The target is an M15 family metallopeptidase.

Target sequence: MASRSLLDLNPETRKRAEMFVAKCATFGIEVLIYCTYRSEKEQEVLYAQGRTTTGPNPRRSKPMGDIVTNARGGQSWHNFRAAFDFVPLVGGKAAWSDKGLYETCGKIAESLDLEWAGRWTGSLRETAHCQFREGLSLAQAVAKWRV

Starting minibinder: MEGFSPAAKERAARAIERRAERILRPPEQLVMFVRAAYFFAPGEELPEDATGEEALRRLREWLRRLRQ

Every structure and every effect on binding described here comes from computation, not from experiment.

Q: In helix 2, the binder's Phe33 rests against the target's Val21 and Ala22. What does F33L do?

A: The mutant is predicted to bind far worse than the starting design, which remains the reference. No reliable pose emerges. Leucine is also hydrophobic, so the ring's size or flat shape probably matters.

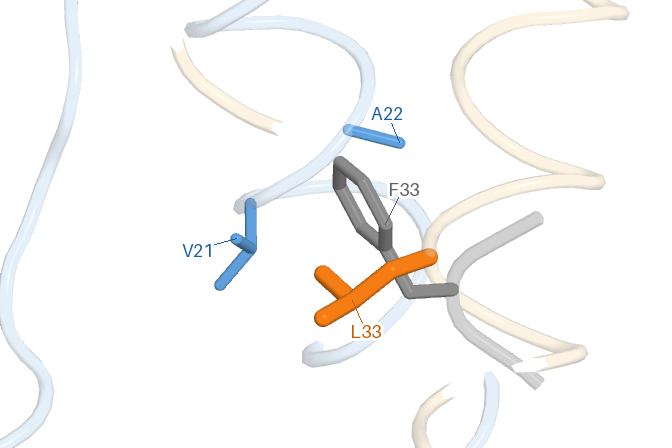
F33L laid onto the reference pose near Val21 and Ala22, with the old side chain gray, the new one orange and target residues blue. These views use one predicted model apiece and draw its polar contacts as dashes; the text goes by what most predictions agree on, which may be fewer bonds.

Q: The binder's Met1, in a loop, touches the target's Thr26. How does M1S fare?

A: It ranks worse, and its placement is uncertain. Serine may be too short and polar to cover the threonine's methyl group.

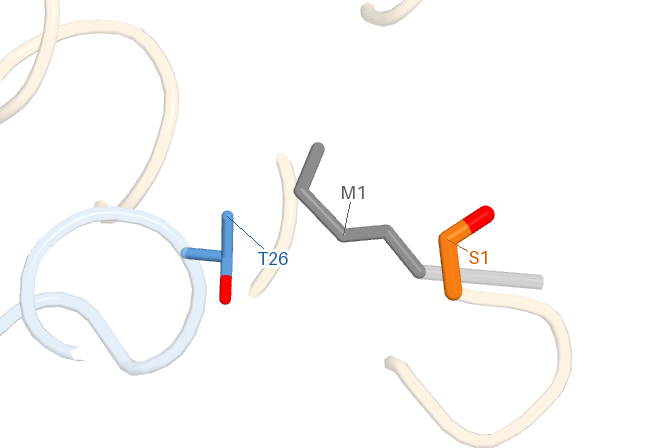
M1S beside the target's Thr26.

Q: What if M1K instead puts a long side chain in that spot by the target's Thr26?

A: Predicted binding is reduced, again without a dependable pose. Length alone seems insufficient, and both substitutions suggest that methionine's nonpolar character helps.

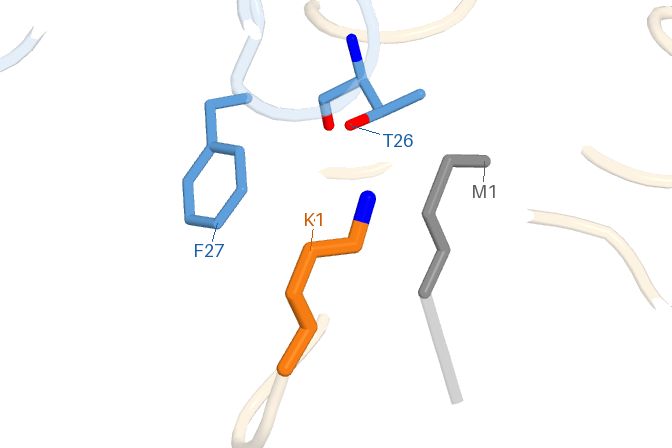
M1K on the reference pose, with the target's Thr26 and Phe27.

Q: Met32, in binder helix 2, lies against the target's Leu7, Arg14 and Glu18. What comes of M32E?

A: The mutation is expected to reduce affinity sharply, and the complex cannot be modelled with confidence. Glutamate could in principle pair with Arg14, but losing nonpolar contact and bringing a negative charge near Glu18 may cost more.

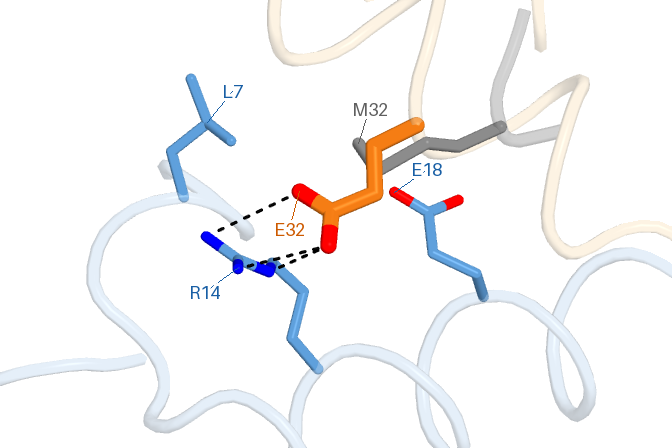
M32E with the target's Leu7, Arg14 and Glu18.

Q: The binder's Arg25 sits in a loop and has no consistent contact with the target. Does R25V matter?

A: This mutant ranks far worse and has no trustworthy pose. Contacts do not explain the result, though a branched valine might alter the loop between the helices.

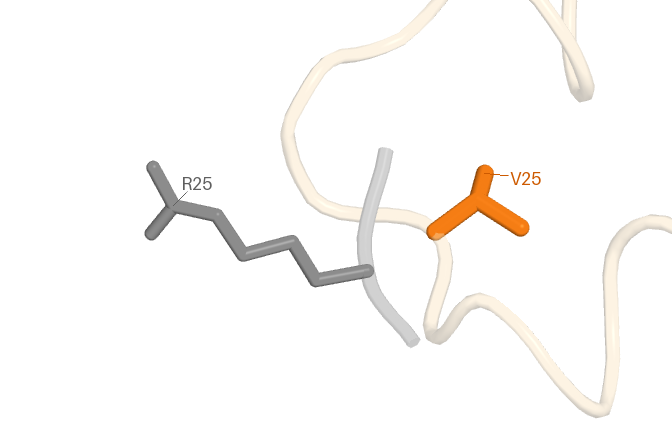
R25V on the reference pose, with no target residue near enough to draw.

Q: The binder's loop residue Phe4 grazes the target's Thr26, while Arg19 in helix 1 leans on the target's Val21. What happens with F4Y/R19V?

A: The pair is predicted to bind far better and becomes the reference. Tyr4 hydrogen-bonds to the backbone of Thr26, and Val19 contacts both Val21 and the target's Glu30. The binder's Arg22 stops packing against Glu30 but keeps its salt bridge, and its Met32 leaves the target's Leu7. An added hydroxyl and a compact nonpolar side chain could each help, but this mutant cannot separate them.

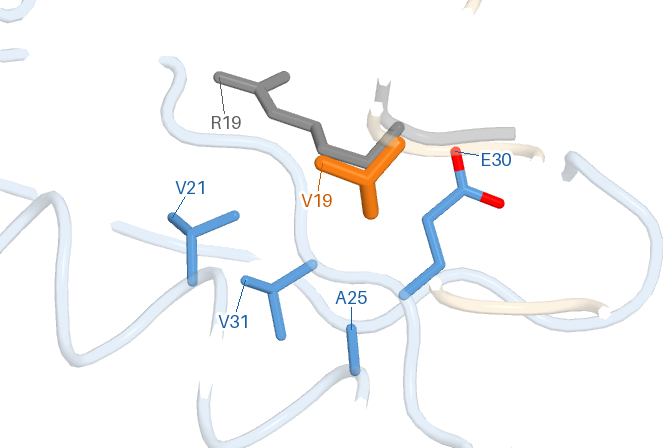
R19V among the target's Val21, Ala25, Glu30 and Val31.

Q: Ala15 in binder helix 1 nestles against the target's Ala25, Gly28 and Ile29, and Ala37 in helix 2 only brushes the target's Ala22 and Thr26. How does A15W/A37F do?

A: Predicted binding is greatly reduced, with no convincing pose. Bulky rings may hold the helices off the target, although either mutation could be responsible.

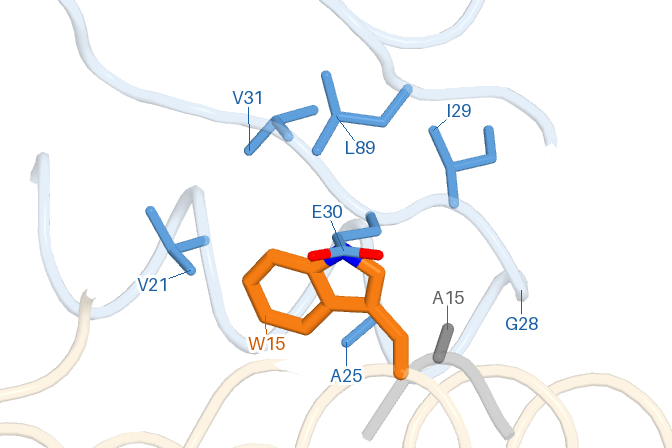
A15W on the reference pose, near target residues including Ala25, Gly28 and Ile29.

Q: Ala36, in binder helix 2, now makes only light contact with the target's Glu18 and Ala22. What is the effect of A36I?

A: It ranks better and is carried forward. Ile36 packs against the target's Glu18, Met19 and Ala22, probably filling space that alanine leaves open. The binder's Ala41 reaches the target's Thr26, while its Phe33, Phe39 and Phe40 lose touch with the target's Val21, Met19 and Ala22, respectively.

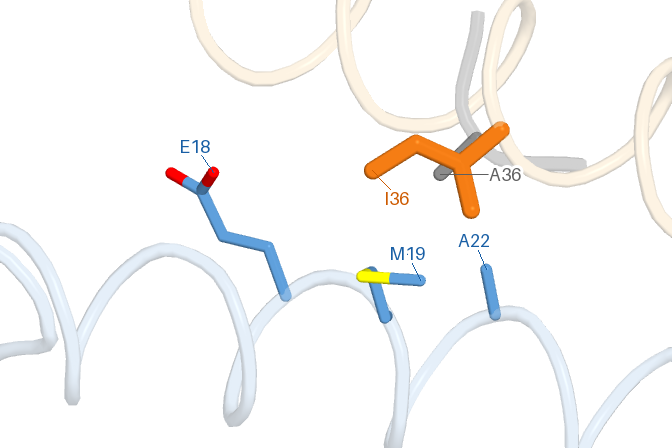
A36I with the target's Glu18, Met19 and Ala22.

Q: Next door, the binder's Ala37 still skims the target's Ala22 and Thr26. What about A37I?

A: This mutation is expected to enhance affinity, and it joins the reference. Ile37 settles onto Ala22, whose small side chain plausibly leaves room for a larger partner. The binder's Met1 regains Thr26, and its Phe40 shifts from Thr26 to Ala22. The binder's Ala41 also leaves Thr26, and its Phe33 loses the target's Ala25.

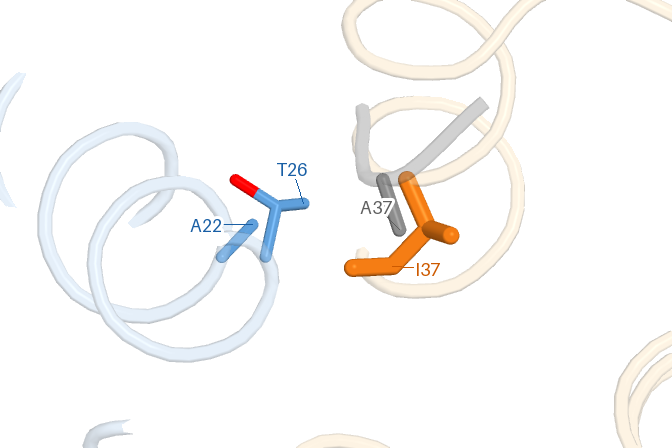
A37I with the target's Ala22 and Thr26.

Q: Val19 in binder helix 1 sits against the target's Val21 and Glu30. What follows from V19D?

A: The mutant is predicted to bind much worse, and its pose is unresolved. Aspartate likely suits neither neighbor, since it offers valine little nonpolar surface and repels glutamate.

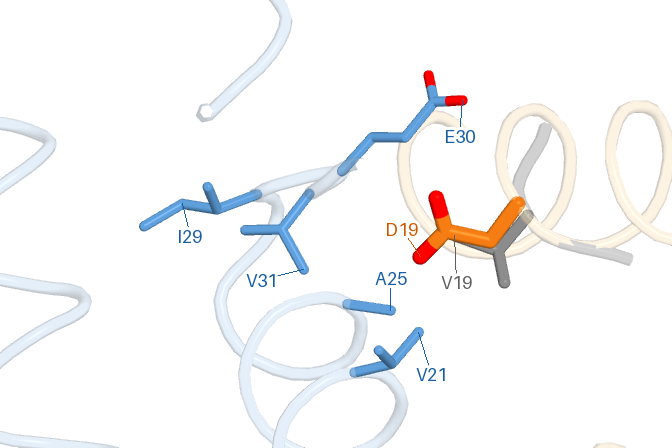
V19D on the reference pose, near target residues including Val21 and Glu30.

Q: The binder's Ile36 covers the target's Glu18, Met19 and Ala22. How does I36S compare?

A: It ranks far worse, with no reliable placement. Isoleucine outdoes both alanine and serine here, which points to a need for nonpolar bulk.

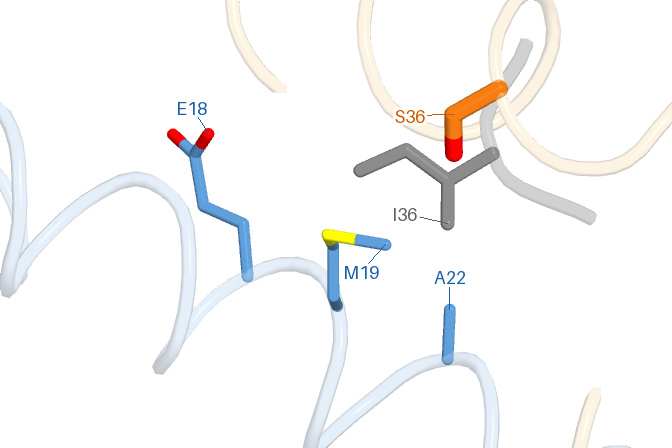
I36S on the reference pose, with the target's Glu18, Met19 and Ala22.

Q: The binder's Ala15 lies close to the target's Ala25, Gly28 and Ile29. What does A15L do?

A: A large drop in affinity is predicted. Leu15 keeps those contacts and adds the target's Glu30, and the binder's Phe40 reaches the target's Leu112. However, the binder's Ala12, Arg18 and Val19 lose their packing against the target's Thr26, Glu30 and Val21, respectively. Leucine probably wedges helix 1 away, a reading that also fits the tryptophan-bearing mutant.

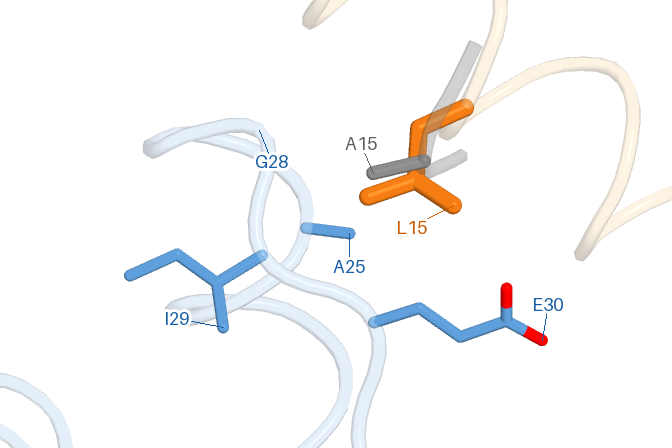
A15L with the target's Ala25, Gly28, Ile29 and Glu30.

Q: Ala12, in binder helix 1, touches the target's Thr26. What does A12S change?

A: Predicted binding is essentially unchanged, so the reference keeps alanine. Ser12 retains the contact and adds a hydrogen bond to the Thr26 backbone. That bond may only repay the cost of taking the hydroxyl out of water.

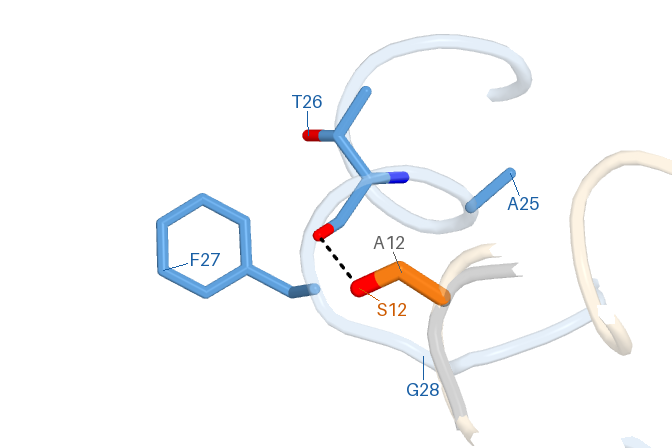
A12S with the target's Ala25, Thr26, Phe27 and Gly28.

Q: V19R returns the binder's original residue to the site where valine meets the target's Val21 and Glu30. What results?

A: The mutant ranks worse. Arg19 keeps Val21 but loses Glu30, forming no salt bridge despite the opposite charges. The binder's Ala15 and Arg18 lose packing against the target's Ile29 and Glu30, respectively, and its Phe40 trades the target's Ala22 for Leu112. Compact valine seems to fit more closely, which suggests that R19V contributed to the gain from F4Y/R19V.

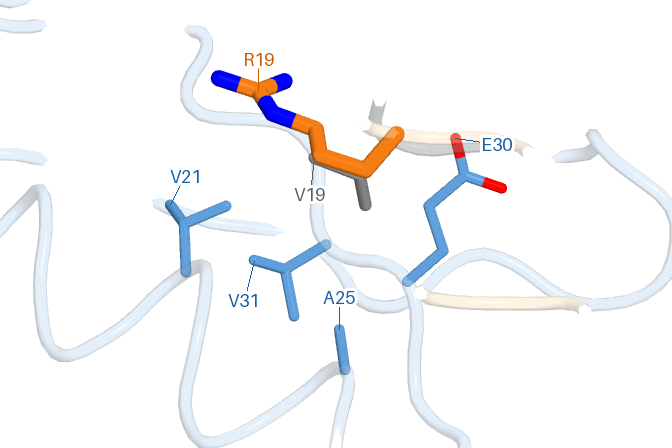
V19R among the target's Val21, Ala25, Glu30 and Val31.

Q: Arg22 in binder helix 1 forms a salt bridge with the target's Glu30. How does R22K fare?

A: It ranks about the same, and arginine stays. Lys22 preserves the bridge, although the binder's Met1 slips off the target's Thr26 and its Phe40 off the target's Ala22. Either positive side chain appears adequate.

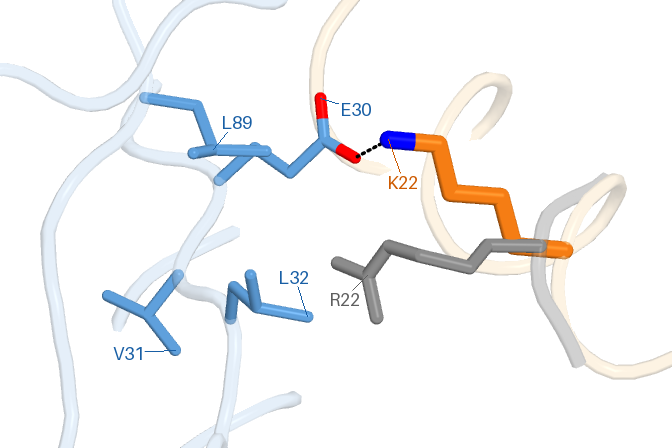
R22K with the target's Glu30, Val31, Leu32 and Leu89.

Q: The binder's Tyr4 bonds to the backbone of the target's Thr26, and Ile16 in helix 1 rests on the target's Ala25. What does Y4S/I16N bring?

A: It is predicted to bind far worse, and no dependable pose is found. Serine may be too short to make tyrosine's bond, and asparagine is a polar partner for a methyl group, but their shares of the loss are unknown.

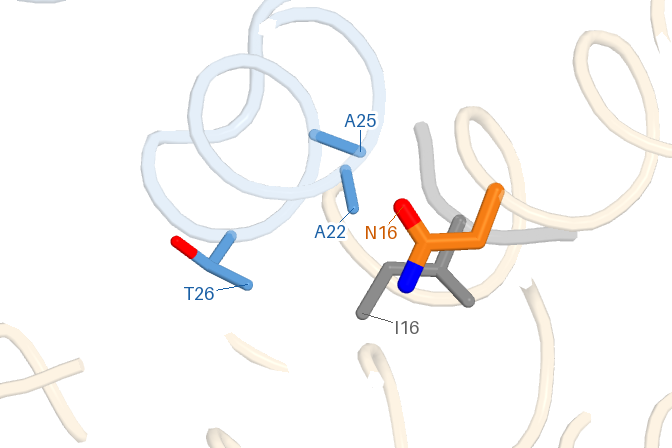
I16N with the target's Ala22, Ala25 and Thr26.

The best design overall carries F4Y/R19V/A36I/A37I. It ranks far better than the start and has a confidently predicted interface.

Final sequence: MEGYSPAAKERAARAIERVAERILRPPEQLVMFVRIIYFFAPGEELPEDATGEEALRRLREWLRRLRQ

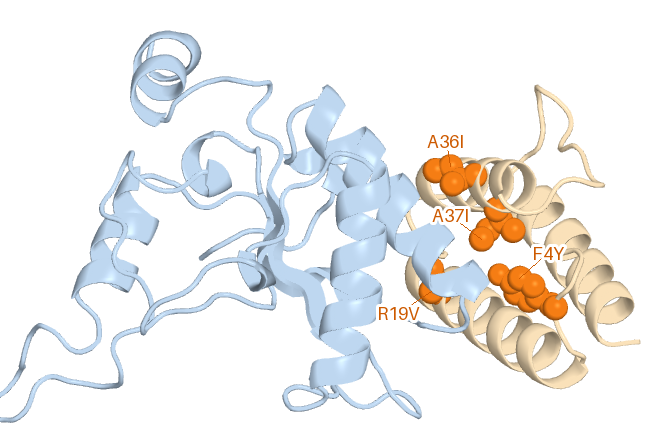
The final complex, with the target pale blue, the binder pale orange and side chains that differ from the start as orange spheres.

For this target, the predictions favor nonpolar coverage of the helical surface from Glu18 to Thr26. Binder helix 2 supplies Phe33, Ile36, Ile37 and Phe40 around the target's Ala22. On helix 1, they favor a small residue at 15, compact valine at 19, and arginine or lysine at 22 to pair with the target's Glu30, which the binder's Arg18 also bridges. The binder's Ile16 covers the target's Ala25, while its Met1, Tyr4 and Ala12 gather around the target's Thr26, with serine tolerated at 12.

In the binder, the predictions disfavor bulk at 15, charge at 19, serine at 36, leucine at 33 and polar replacements for Met1. They also argue against glutamate at 32 and valine at 25, even though neither position is among the final design's main contacts.